Biochemist: The target is a thiamine-binding protein domain-containing protein from Bacteroidota, possibly one domain of it: MDKTVNIALQILPSSHSVHPYALVDKAIEVIAASGLRYKVTPFETVMEGSYDKIMEVIKQAQEACYEAGAESLMTYVKIQTSRENVSIEDKMEKYE

The starting design is a 64-residue minibinder: GSRSLIEEIARRLKEIEKEYPDNPFIQAFVPLMFYWLEKAKKDPSKLAFFSLEEIEETVKRIAQ

Backbone model:
Amino acid sequence: MDKTVNIALQILPSSHSVHPYALVDKAIEVIAASGLRYKVTPFETVMEGSYDKIMEVIKQAQEACYEAGAESLMTYVKIQTSRENVSIEDKMEKYE
Amino acid sequence: GSRSLIEEIARRLKEIEKEYPDNPFIQAFVPLMFYWLEKAKKDPSKLAFFSLEEIEETVKRIAQ
Repeated sequence: MDKTVNIALQILPSSHSVHPYALVDKAIEVIAASGLRYKVTPFETVMEGSYDKIMEVIKQAQEACYEAGAESLMTYVKIQTSRENVSIEDKMEKYE
Repeated sequence: GSRSLIEEIARRLKEIEKEYPDNPFIQAFVPLMFYWLEKAKKDPSKLAFFSLEEIEETVKRIAQ
């Protein structure tokens, strides 16, 4: 039974033909359609949910960037897990 | 104030762009930060999400 974890994602897409923010917007669309709780900041998109669901959504977000015209991606992932559930509110305390 | 911080961030992003002309991920990062900075000009509460320290750390991480 999966516990709720918190994962922060940053995708940096490279393309000669498509502007980076258009590619990042496609990744965010995938995250928004996933049903996960999430929060977007300039440096990361924080997601709350099961580990397996979030990792599948990250893969889908990367695929969406490539489908939209990305030629390469740098993807950074920060994973916070615990014996207890980890909420977005706990993660976002550093931004307040 | 906040206009001074916005100007400082913009200046640093332009420097970073010039310092790493051949790094495709830094070249993607810079316009993404300008995109967010434009939003912060319209809504100053979004400026709280910016940090020059985080910008420098991100560039350092990409450049490794």

Where is the site?

Structural biologist: It spans the target's strands around L12 and Y76, the P42–F43 loop, and the helix bearing Y21. All structures and binding effects here are computed, not measured. Substituted residues are the binder's, and the partners they touch are the target's. Each mutant is built on and compared with the reference, the best design so far.

Biochemist: What does A28->Y/P31->T/Y35->V do?

Structural biologist: A28 and P31 touch target P20, and Y35 lies against Y21. The mutant scores far below the reference and has no reliable placement. Tyrosine may be too bulky at 28, though that substitution isn't isolated.

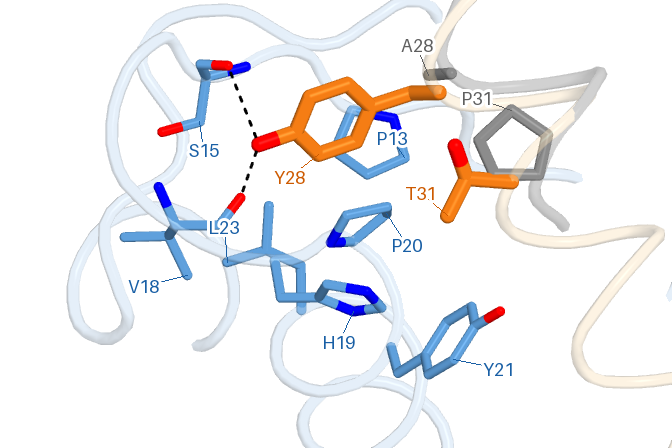
A28->Y/P31->T near target P20 and Y21, with old side chains gray, new ones orange and target residues blue. Each close-up shows one of several predicted models, with close polar atoms joined by dashes; the text follows the consensus of the predictions, so the two can differ.

Biochemist: And K14->E/F49->Y/E54->R?

Structural biologist: K14 has no steady partner, F49 meets K39, T41, P42 and Y95, and E54 touches F43. This scores above the reference and replaces it. E14 remains unpartnered, and Y49 loses only Y95. R54 keeps F43 and forms a salt bridge with E44, which may outweigh repulsion from nearby target K78.

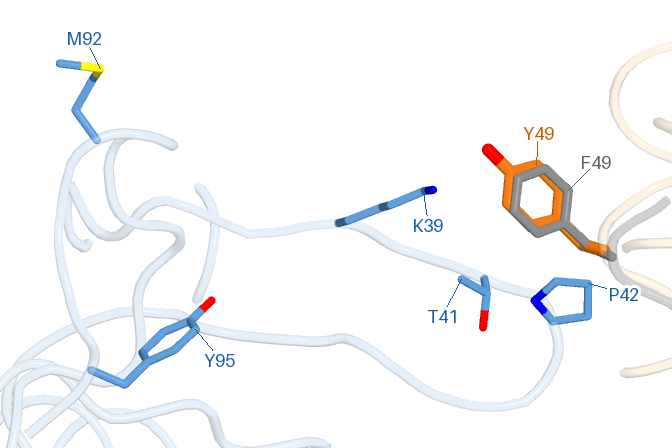
F49->Y beside target K39, T41, P42 and Y95.

Biochemist: What about L32->R/Y35->K?

Structural biologist: L32 nestles among P20, Y21 and V24, while Y35 touches Y21 and now hydrogen-bonds to D25. The pair scores far below the reference. K35 makes a salt bridge with D25 but leaves Y21, and R32 retains only V24. That greasy patch probably accommodates charge poorly.

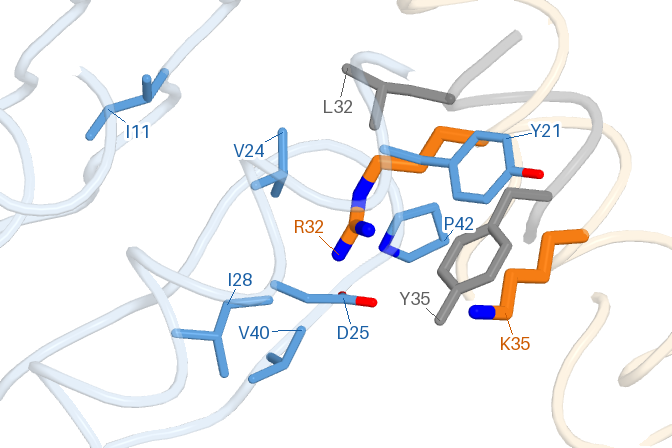
L32->R/Y35->K near target Y21, V24 and D25.

Biochemist: How does P31->A/M33->L/R54->E fare?

Structural biologist: P31 contacts P20, M33 covers P42 and F43, and R54 pairs with E44. It scores about level with the reference, which stays. A31 keeps P20, L33 loses P42, and E54 faces the like charge of target E44. Either the bridge matters little or another substitution compensates.

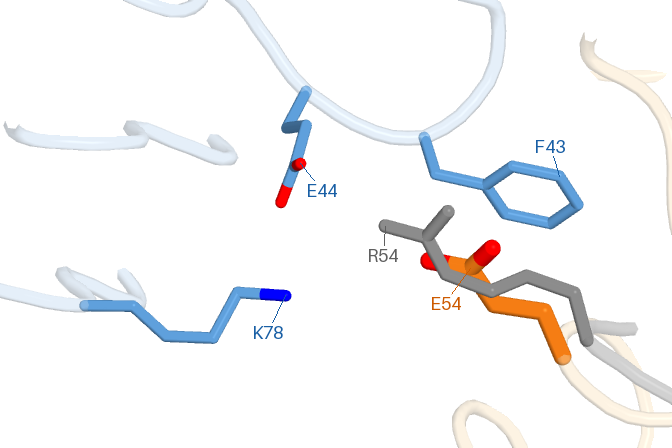
R54->E beside target F43, E44 and K78.

Biochemist: And L32->M/Y49->E/R61->A?

Structural biologist: L32 rests on the target helix and Y49 on K39, T41 and P42; R61 hydrogen-bonds to Q10 and leans on Y76. This mutant scores far below the reference. M32 keeps its partners, but E49 holds only P42, and A61 loses Q10 while staying on Y76. Those losses are plausible causes.

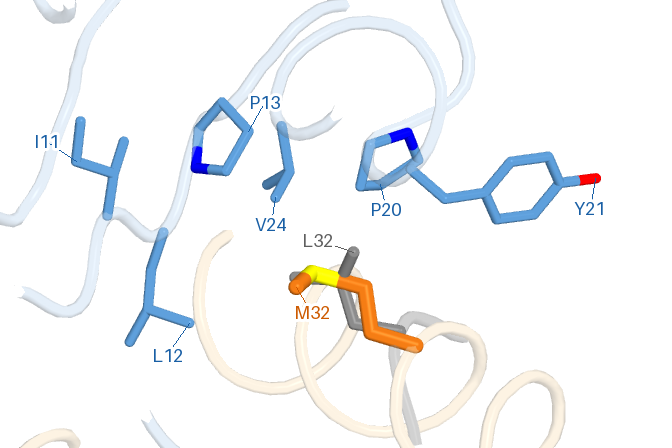
L32->M among target P20, Y21 and V24.

Biochemist: What happens with Y35->K/I55->W/I62->K?

Structural biologist: Y35 engages Y21 and D25, I55 touches F43, and I62 meets L12 and Y76. It scores far below the reference, with no dependable pose. Bulk at 55 or charge at 62 could disrupt the hydrophobic fit.

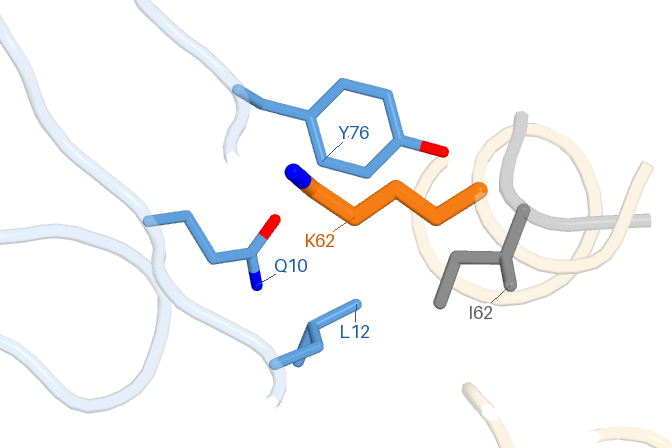
I62->K laid onto the reference's pose, near target Q10, L12 and Y76.

Biochemist: And F29->Y/F50->I/R61->S?

Structural biologist: F29 spans L12 and F43, F50 touches P42, and R61 reaches Q10 and Y76. The combination scores far below the reference. Its placement is uncertain, so a buried hydroxyl at 29 or lost reach at 61 is only a guess.

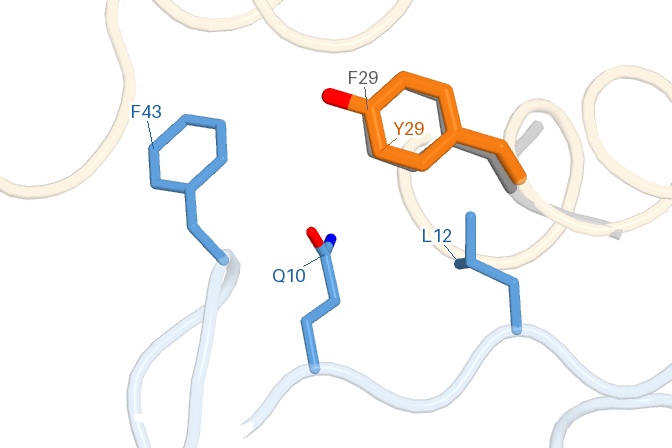
F29->Y near target Q10, L12 and F43.

Biochemist: What of Y35->Q/R54->M/R61->K?

Structural biologist: The old residues make polar contacts with D25, E44 and Q10, respectively. This scores below the reference. K61 preserves the Q10 bond, but Q35 loses D25 and M54 loses E44, suggesting that those acids are worth engaging.

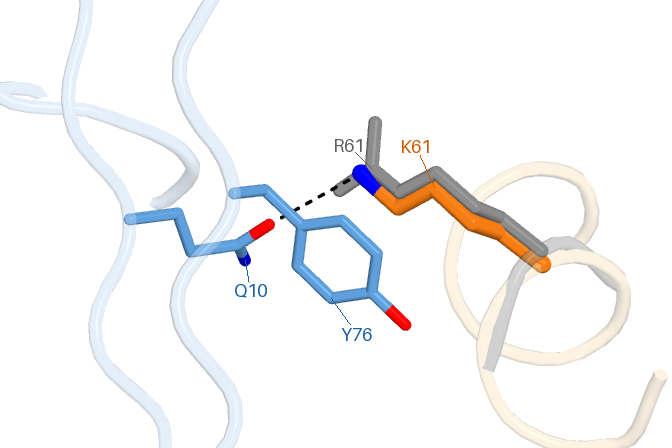
R61->K beside target Q10 and Y76.

Biochemist: And W36->K/F50->Q?

Structural biologist: W36 covers V40 and P42, and F50 also meets P42. The mutant scores far below the reference and cannot be placed with confidence. Two polar replacements probably strip the target proline of its hydrophobic cover.

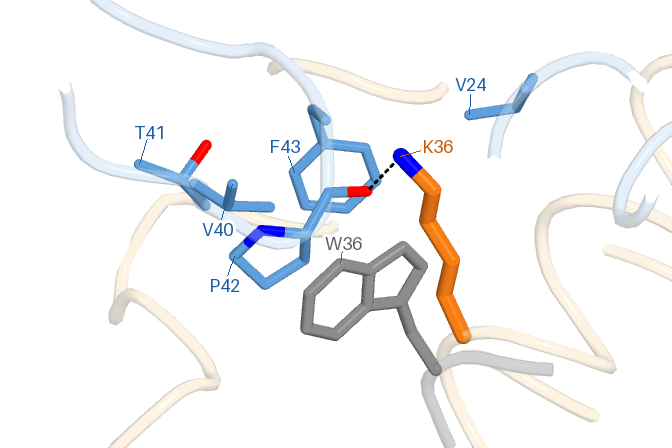
W36->K near target V40, T41 and P42.

Biochemist: How about M33->L/W36->V?

Structural biologist: Both touch P42, with M33 also on F43 and W36 on V40. This pair scores far below the reference. L33 keeps both partners, whereas V36 loses V40. Since L33 appeared in a neutral mutant, suspicion falls on losing tryptophan's broad ring.

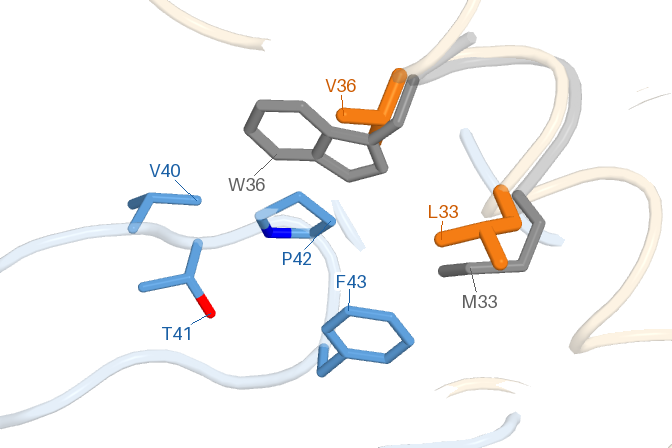
M33->L/W36->V beside target V40, P42 and F43.

Biochemist: What does A28->S/Y35->R/T58->D do?

Structural biologist: A28 touches P20, Y35 engages Y21 and D25, and T58 only grazes Q10 and F43. It scores above the reference and is carried forward. S28 hydrogen-bonds to the P13 backbone, R35 forms a salt bridge with D25 while keeping Y21, and D58 hydrogen-bonds to Q10. Binder P31 trades P20 for a backbone hydrogen bond with Y21, and binder F29 loses F43. The added polar pairings may share the credit.

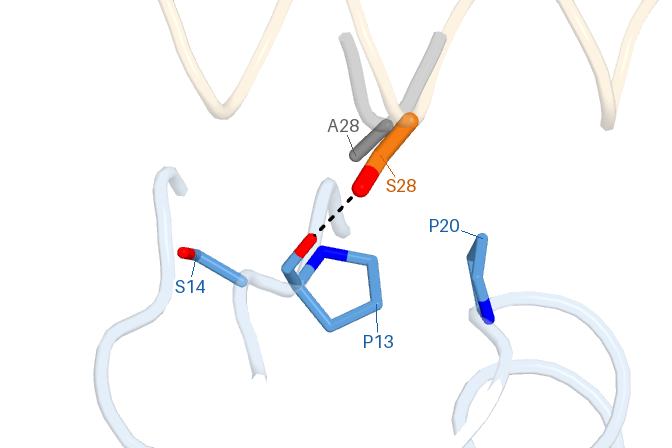
A28->S near target P13, S14 and P20.

Biochemist: And F29->V/P31->L/F50->Y?

Structural biologist: F29 touches L12, P31 bonds to Y21, and F50 meets P42. The mutant scores below the reference. Those contacts persist and L31 adds P20, but binder L32 loses P20 and binder M33 loses P42, perhaps reflecting a looser fit.

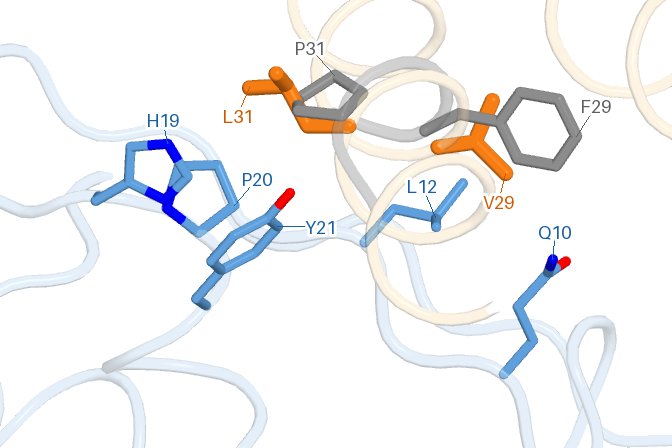
F29->V/P31->L near target L12, P20 and Y21.

Biochemist: What about F25->L/S28->V/L32->Y?

Structural biologist: F25 spreads across L12, S14, S72, L73 and M74, S28 bonds to P13, and L32 sits on the target helix. This scores far below the reference. L25 retains only L12 and M74, V28 lacks the bonding hydroxyl, and Y32 loses P20. Any of these could contribute.

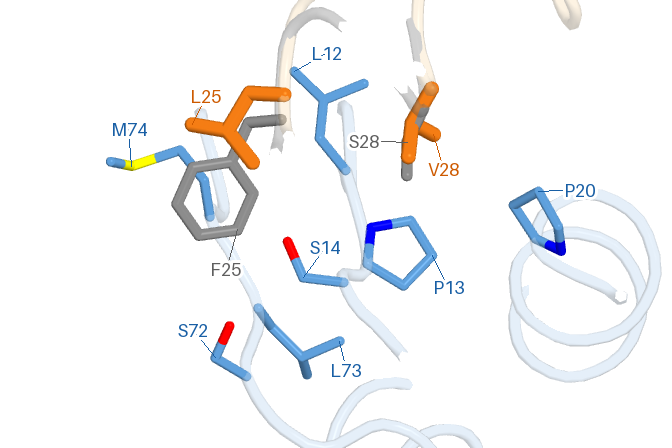
F25->L/S28->V beside target L12, P13, P20 and M74.

Biochemist: And P31->A/F50->L?

Structural biologist: P31 has its backbone bond to Y21, and F50 rests on P42. Scoring above the reference, this mutant takes its place. Both contacts survive; elsewhere on the binder, P24 gains S14, F29 regains F43 and L32 loses P20. The local contacts don't explain the gain, although alanine generally suits a helix better than proline.

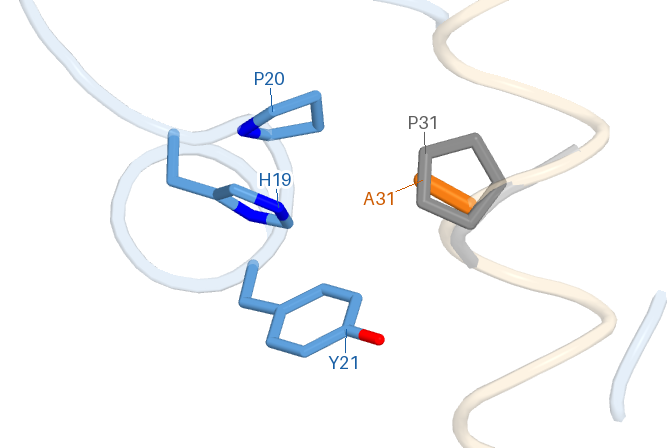
P31->A near target H19, P20 and Y21.

Biochemist: How does F25->T/M33->N/I62->L fare?

Structural biologist: F25 covers L12 through S14 and S72 through M74, M33 meets P42 and F43, and I62 touches L12 and Y76. It scores far below the reference. L62 keeps its partners, but T25 holds only L12 and M74, and N33 hardly reaches the loop. Reduced hydrophobic coverage is the likely cost.

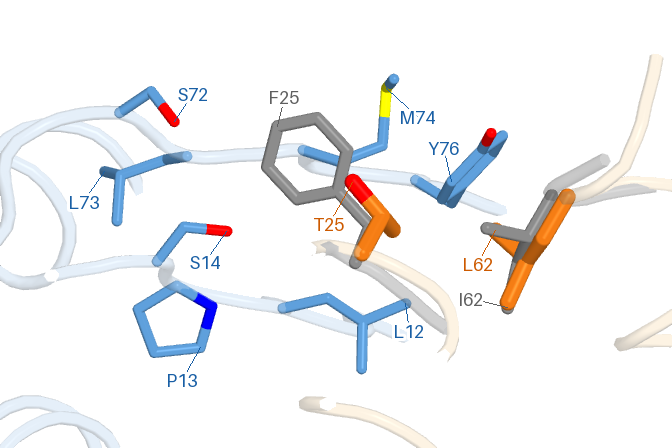
F25->T/I62->L near target L12, M74 and Y76.

Biochemist: And F25->H/L32->Y?

Structural biologist: F25 occupies that same broad patch, and L32 touches Y21 and V24. The pair scores far below the reference. Y32 keeps both partners, H25 retains just L12 and M74, and binder A31 loses its Y21 bond. Histidine may be too small and polar, or tyrosine too bulky.

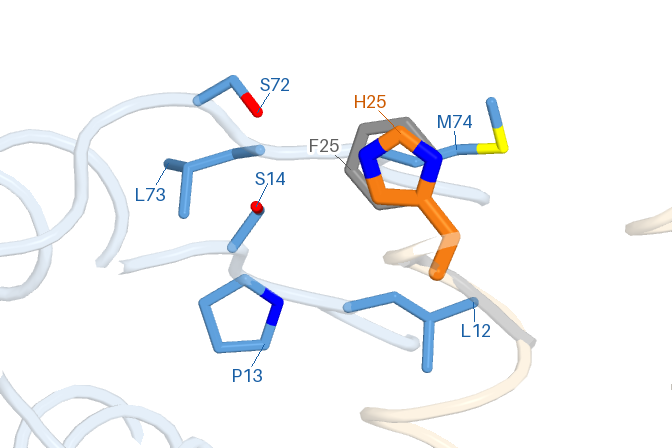
F25->H beside target L12, S14, S72 and M74.

Biochemist: What happens with S28->Y/D58->R?

Structural biologist: S28 hydrogen-bonds to the P13 backbone, and D58 to Q10. This scores far below the reference, without a trustworthy pose. Crowding at 28 would fit both mutants with tyrosine there, though the charge reversal at 58 may also hurt.

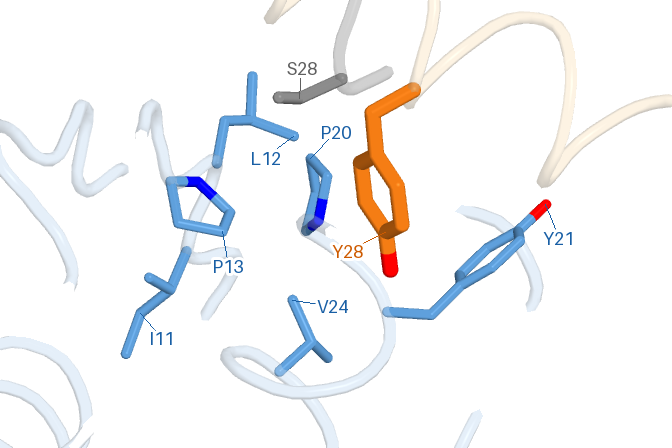
S28->Y near target P13, P20 and Y21.

Biochemist: Which design is best overall?

Structural biologist: The one carrying K14->E/A28->S/P31->A/Y35->R/F49->Y/F50->L/E54->R/T58->D: GSRSLIEEIARRLEEIEKEYPDNPFIQSFVALMFRWLEKAKKDPSKLAYLSLERIEEDVKRIAQ

It scores far above the start, with a confidently predicted interface.

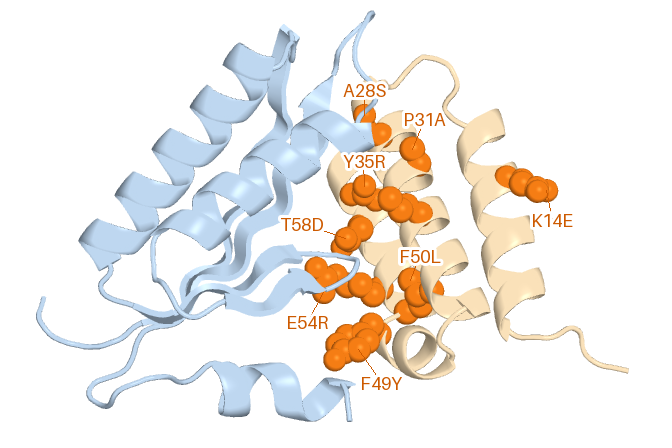
The final complex, with the target pale blue, the binder pale orange and side chains differing from the start as orange spheres.

Biochemist: So what does this target want from a binder?

Structural biologist: The predictions favor a hydrophobic center with large rings: binder F25 over target L12 and M74, F29 between L12 and F43, and W36 across V40 to P42. Binder L32 fits Y21 and V24, M33, L50 and I55 cover the P42–F43 loop, Y49 lies along K39 and T41, and I62 meets L12 and Y76.

Around that center they favor matched polar groups: a small hydroxyl at binder 28 for the P13 backbone, arginines at 35 and 54 for D25 and E44, and D58 and R61 for Q10. They disfavor bulk at 28, smaller or polar residues at 25 and 36, and charge at 32 or 62. Because the substitutions come in groups, each single-position preference remains an inference.